The target is the MftR C-terminal domain-containing protein from Actinomycetes.

Target sequence: METELVGRLEEAATRFVTPLRMNEGFDERALLQLREEIDRCGSAWRGATHVPKRAALILAELSPAIEACAWLYEGDVRQRIQEAGVMLSEAVIAALD

Starting minibinder: QKEKEKKRKQKEFFEFIDAGQAKNRKIFLDRLDKFQSGKAEEGDPSSLAEIVLVYASPMAAIFAEGRKILN

Co-folded model of the target and the binder:
Amino acid sequence: METELVGRLEEAATRFVTPLRMNEGFDERALLQLREEIDRCGSAWRGATHVPKRAALILAELSPAIEACAWLYEGDVRQRIQEAGVMLSEAVIAALD
Amino acid sequence: QKEKEKKRKQKEFFEFIDAGQAKNRKIFLDRLDKFQSGKAEEGDPSSLAEIVLVYASPMAAIFAEGRKILN
């Protein structure tokens, strides 16, 4: 159950970030699916004093990973990637609150 | 050849970023362990959200240096 939750989060993060890192473009559907998995983790961890280390690391590394990828792109696409990074960072903070 | 060099620089960039990330990953996990085990000290992060937020600062410095590879 907890392993399944972390596995879904990792898969969603990979689906969004890997193509971005490979210079294959911005996938808005993958972004929204990743946001949903972050929210699901937040719901599951509500009131918890401990979260799985792998999940915490995935969440902590998202914003930096996306920011690094933004510099592969120019113009509107770069801006959309940067905006996605902000949105996901806000979702992560909310999930851990 | 221009495309080949662009891909080589991108590979070098991510290798640099990945190396920096690996170092910061260890620091992050140590902070998380201290927090979750109740051993956090004065000045240490006081929440899970804060632990995640403080990870971003050292990565920003790594990105600034790494971007020079792409130029």

Every structure here is a computed model, and every binding outcome is a prediction drawn from those models, not a measurement.

Round 1 is Y55F, in the binder's second helix, where Tyr55 lies against target Ala60, Glu61 and Pro64 and hydrogen-bonds to Glu61. As a result of the swap, predicted affinity is neither gained nor lost. Phe55 keeps those neighbours without the bond, so the hydroxyl looks dispensable. The starting design remains the baseline.

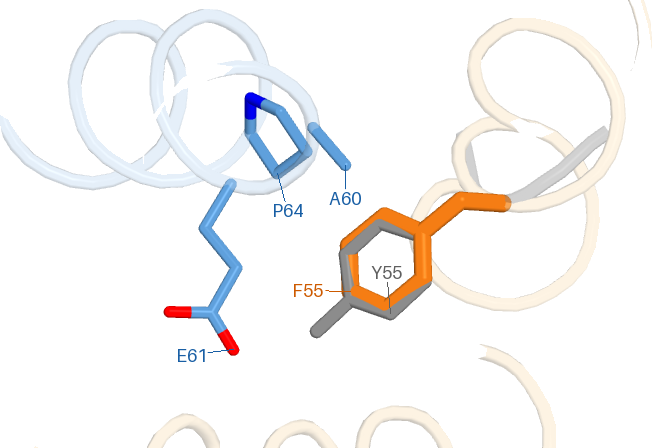
Y55F beside target Ala60, Glu61 and Pro64, with the old side chain gray, the new one orange and target residues blue. Here and below, any dashes link polar atoms that lie close in one sampled model; only those that persist from model to model count as bonds in the text.

Round 2 tries D18E in the first helix, where Asp18 forms a salt bridge with target Arg21. Under this variant, the interaction is expected to be unaffected. Glu18 makes the same bridge, suggesting that either length of acid will do.

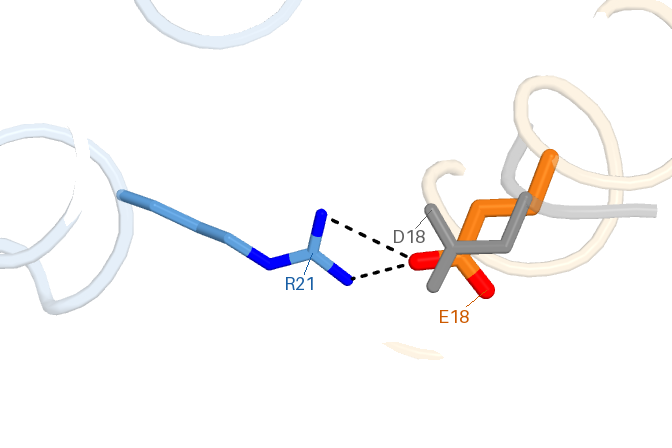
D18E beside target Arg21.

Round 3 combines Q21K, R25S and R67I. Binder Gln21 touches target Glu61, Arg25 bridges to that glutamate and touches target Leu57, and Arg67 rests on target Trp71. In this model, the trio appears to leave binding no better or worse. The bridge goes and Lys21 sits near the like-charged target Arg21, but all three positions keep their packing partners, which may matter more.

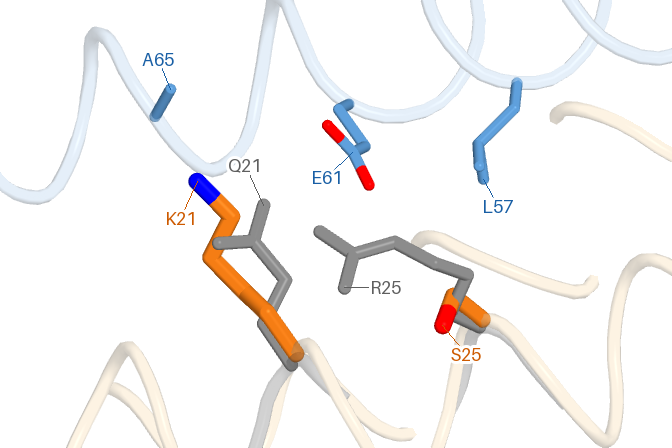
R25S and Q21K with target Leu57, Glu61 and Ala65.

Round 4 is A56W, at a second-helix alanine with no steady target contact. If you make this swap, predicted binding goes up. Trp56 reaches target Ser63, Pro64, Ser89 and Ile93 and hydrogen-bonds to the backbone of target Ala60. The indole probably fills space that a methyl leaves empty. A56W joins the baseline.

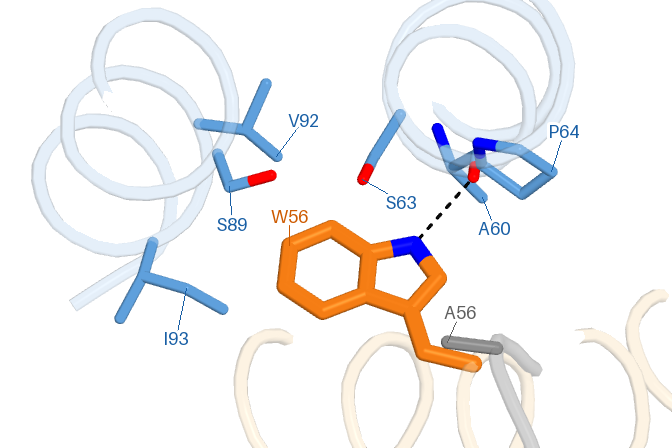
A56W among target Ala60, Ser63, Pro64, Ser89, Val92 and Ile93.

Round 5 brings A49K, where Ala49 touches target Ile93 and Leu96. If it goes ahead, the baseline is predicted to be matched. Lys49 gains a salt bridge to target Asp97 but lets go of Leu96, and binder Val52 loses Ile93, so the changes may cancel.

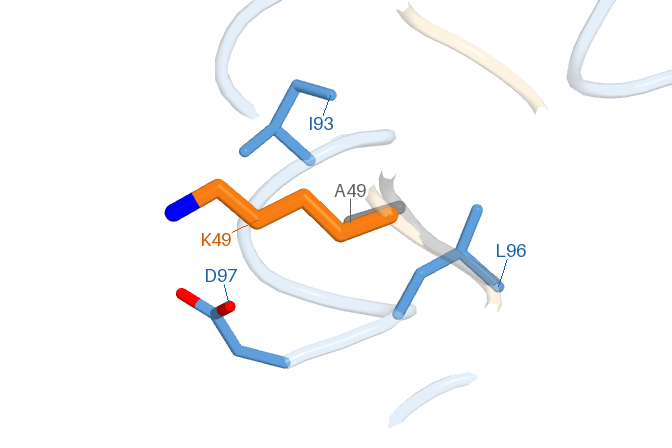
A49K with target Ile93, Leu96 and Asp97.

Round 6 groups R25H, L32G and W56Q. Binder Arg25 engages target Leu57 and Glu61, Leu32 leans on target Lys53, and Trp56 sits between target Pro64 and Ile93. As a result of these swaps, much predicted affinity is lost. His25 keeps both partners, but Gly32 has no steady contact and Gln56 retains only Pro64. Losing the indole is a likely contributor, though glycine could also loosen the helix.

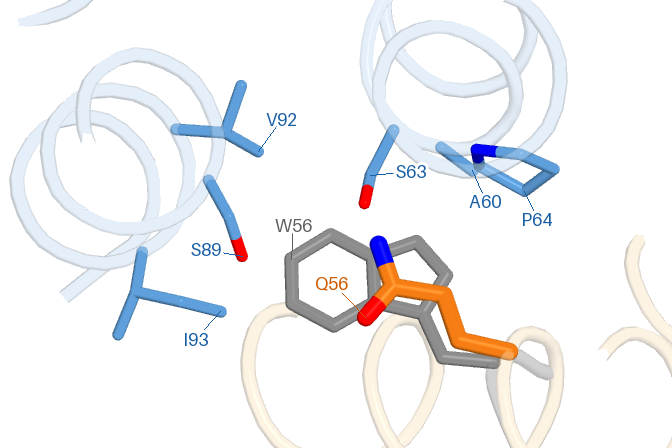
W56Q with target Ala60, Pro64, Ser89 and Ile93.

Round 7 tests F35Y, at a first-helix phenylalanine with no lasting hold on the target. Under this variant, the modelled interaction is unaffected. Tyr35 makes no steady contact either, presumably leaving its hydroxyl little to do.

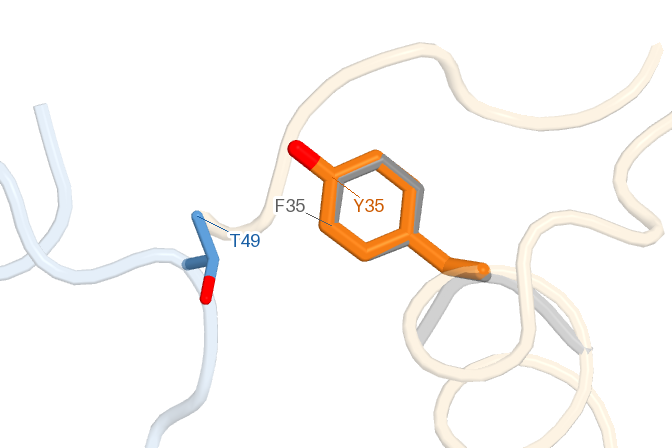
F35Y shown with target Thr49.

Round 8 combines F28S, V52M and W56T. Binder Phe28 covers target Ala56, Leu57 and Ala60, Val52 meets target Ala60, Ile93 and Leu96, and Trp56 spans target Pro64 and Ile93. In this model, the set appears to leave binding far worse. Met52 still finds nonpolar partners, while Ser28 and Thr56 fall out of contact. Stripping out both rings is the likely cause, though their shares can't be separated.

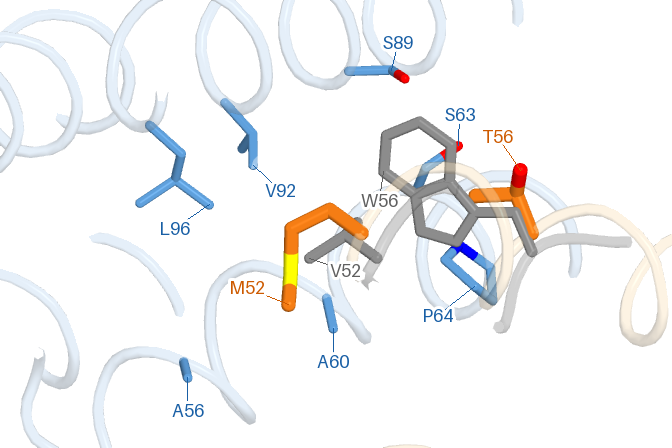
V52M and W56T with target Ala60, Pro64, Val92 and Leu96.

Round 9 is F13E, where Phe13 in the first helix rests on target Ala68. If you make it, predicted binding goes down sharply. Glu13 only grazes target Trp71, and a carboxylate is probably a poor substitute for a ring on this nonpolar patch.

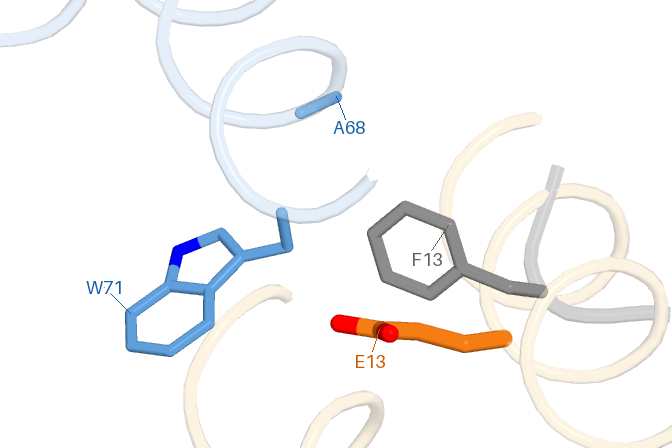
F13E with target Ala68 and Trp71.

Round 10 tries R67K, where Arg67 lies on target Trp71. If it goes ahead, the baseline is expected to be equalled. Lys67 keeps that contact, plausibly because it also offers a long aliphatic stem.

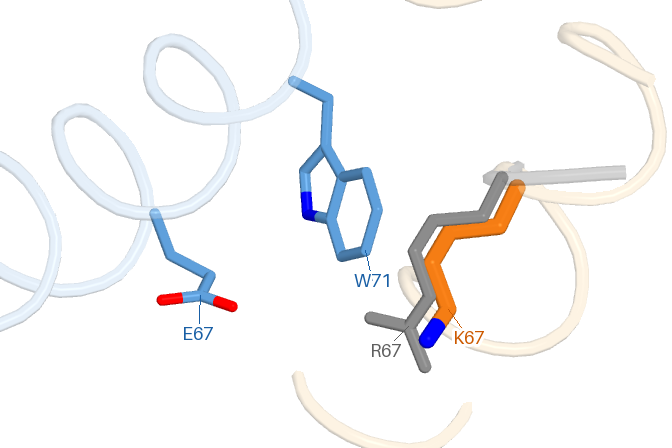
R67K with target Glu67 and Trp71.

Round 11 is R25F, replacing the arginine that touches target Leu57 and pairs with target Glu61. As a result, predicted affinity is lost. Phe25 keeps only Leu57, and binder Gln21 and Tyr55 also come away from Glu61. Serine gives up the bridge in round 3 without a net penalty, so the bulky ring may be disturbing its neighbours.

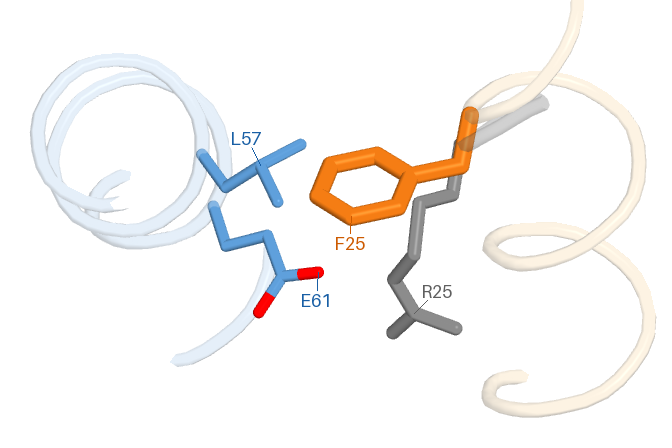
R25F with target Leu57 and Glu61.

Round 12 bundles F13I, L32E and D33R. Binder Phe13 touches target Ala68, while Leu32 leans on target Lys53 and Asp33 forms a salt bridge with it. Under this variant, the interaction is predicted to be strongly disfavoured. Ile13 shifts to target Trp71, Glu32 hardly reaches Lys53, and Arg33 puts a positive charge beside that lysine. Lost packing and repulsion could both contribute.

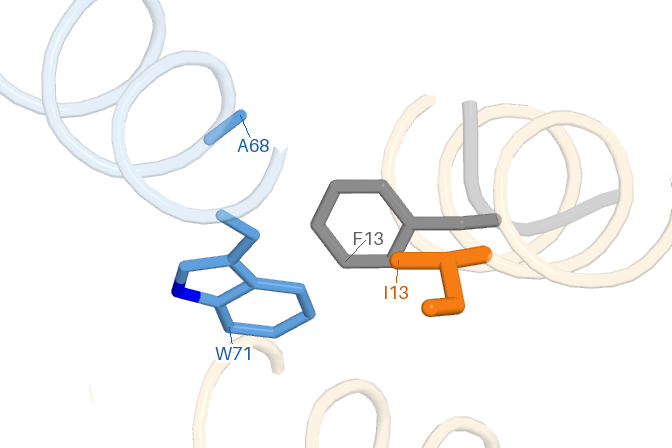
F13I with target Ala68 and Trp71.

Round 13 tests V52W, where Val52 nestles against target Ala60, Ile93 and Leu96. In this model, the swap appears to leave binding much worse. Trp52 adds target Ser89 and Val92 and a hydrogen bond to the backbone of target Leu59, yet binder Gln21, Leu29 and Ala49 lose contacts. The indole may be too large here, nudging both helices out of position.

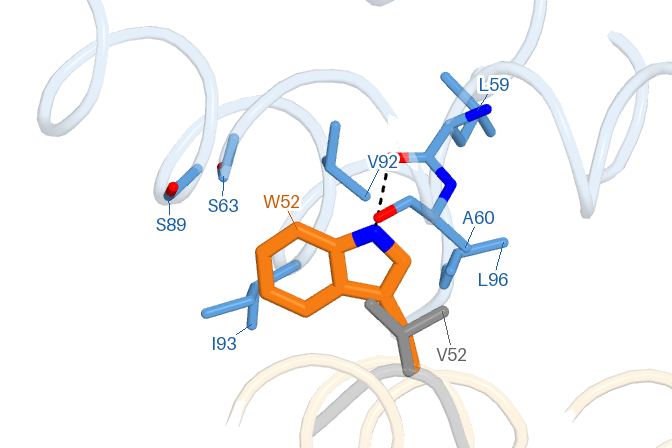
V52W among target Leu59, Ala60, Ser89, Val92, Ile93 and Leu96.

Round 14 is R67Y, again at the arginine on target Trp71. If you make it, predicted binding stays put. Tyr67 keeps the packing and hydrogen-bonds to target Glu67 and Trp71, bonds that perhaps just replace ones to water.

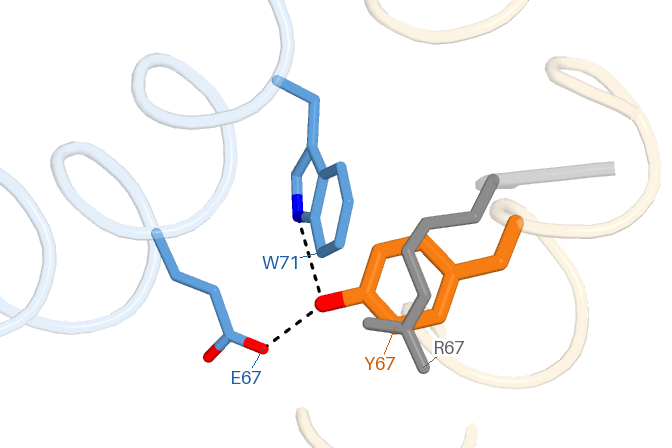
R67Y with target Glu67 and Trp71.

Round 15 brings F63I, where Phe63 in the second helix covers target Pro64, Glu67 and Ala68. If it goes ahead, the baseline is predicted to be outperformed by a wide margin. Ile63 touches the same residues, and some contacts elsewhere vanish, including the bridge from binder Asp33 to target Lys53. A smaller side chain may sit more snugly, but the contacts don't explain the gain. F63I is carried forward with A56W.

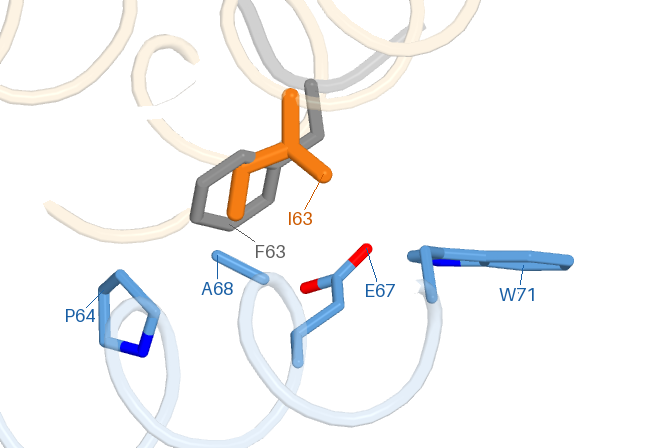
F63I with target Pro64, Glu67, Ala68 and Trp71.

Round 16 tries V52M alone, with Val52 now touching target Ala60 and Leu96. As a result, computed affinity is neither gained nor lost. Met52 adds target Val92, while other contacts come and go. Flexible methionine can probably adapt where rigid tryptophan cannot, which also points to the other swaps as the trouble in round 8.

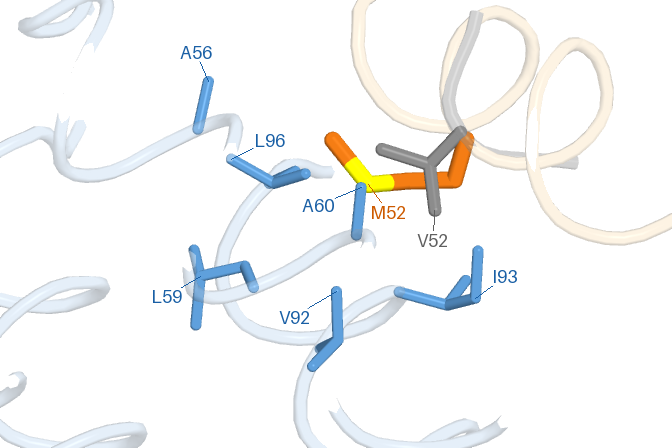
V52M with target Ala60, Val92, Ile93 and Leu96.

Round 17 combines F14L, L48V and Y55F. Binder Phe14 touches target Arg21, Cys69 and Leu72, Leu48 meets target Val51 and Leu96, and Tyr55 lies on target Ala60 and Glu61. Under this variant, the interaction is predicted to be favoured. Leu14 drops Cys69, Val48 drops Val51, and Phe55 keeps both partners. Meanwhile, binder Phe13 gains target Trp71 and Leu72, and binder Gln10 hydrogen-bonds to that leucine's backbone. The trimming may let the first helix settle closer, though no single swap can take the credit. All three enter the baseline.

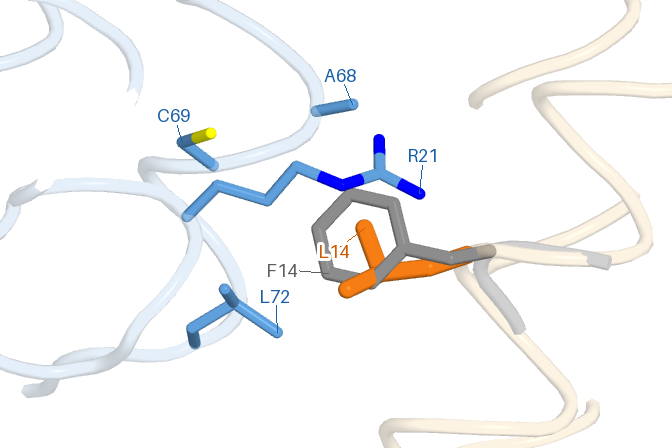
F14L with target Arg21, Ala68, Cys69 and Leu72.

Round 18 groups Q21E, R25V and R67M. Binder Gln21 hydrogen-bonds to target Glu61, Arg25 bridges to it and touches target Leu57, and Arg67 rests on target Trp71. In this model, binding appears no better or worse. Val25 and Met67 keep their packing, but the bridge is gone and Glu21 faces a like charge, again suggesting that pairing with Glu61 counts for little.

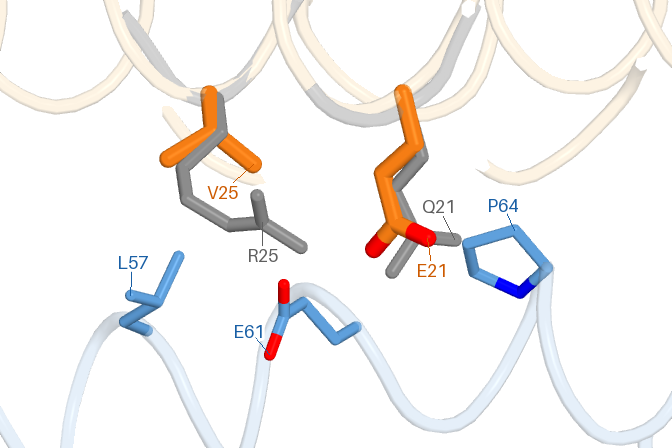
Q21E and R25V with target Leu57, Glu61 and Pro64.

Round 19 is Q36L, where Gln36 hydrogen-bonds to His50 and the backbone of Val51 in a target loop. If you make it, predicted binding stays put, and so does the baseline. Leu36 merely brushes target Thr49, Val51 and Lys53, so those bonds seem optional.

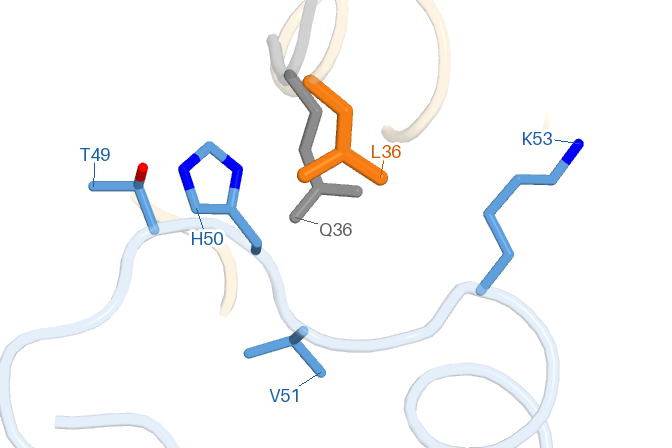
Q36L with target Thr49, His50, Val51 and Lys53.

The best design overall carries F14L, L48V, Y55F, A56W and F63I. Its interface is modelled with confidence, and it is predicted to bind far better than the start.

Final sequence: QKEKEKKRKQKEFLEFIDAGQAKNRKIFLDRLDKFQSGKAEEGDPSSVAEIVLVFWSPMAAIIAEGRKILN

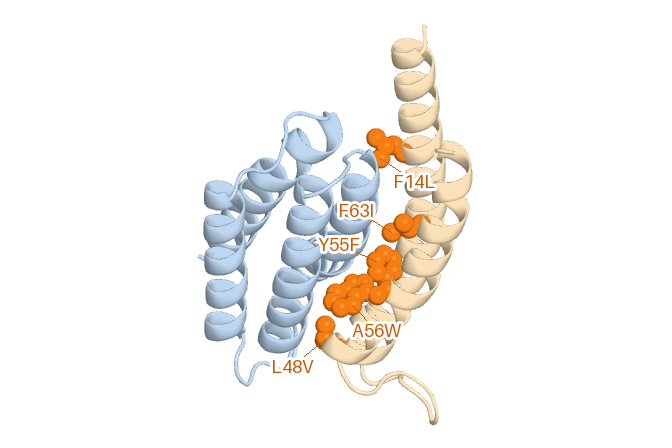
The whole final complex, with the target pale blue, the binder pale orange and side chains that differ from the start as orange spheres.

For this target, the predictions favour nonpolar side chains of well-matched size. On the binder, that means tryptophan at 56, reaching between target Pro64 and Ile93, isoleucine over phenylalanine at 63, and phenylalanine at 13 against target Ala68, Trp71 and Leu72. Position 52 suits valine or methionine. Binder Leu14, Val48 and Phe55 are favoured as a set, and Phe28 and Leu32 look worth keeping, although that evidence comes only from combined swaps.

The models are more relaxed about polar contacts: binder position 18 takes either acid, 36 can give up its hydrogen bonds, 67 accepts varied side chains, and an added salt bridge at 49 brings no net gain. They advise against an acid at 13, phenylalanine at 25, tryptophan at 52, and combinations that remove the ring at 56 or trade packing on target Lys53 for a nearby positive charge.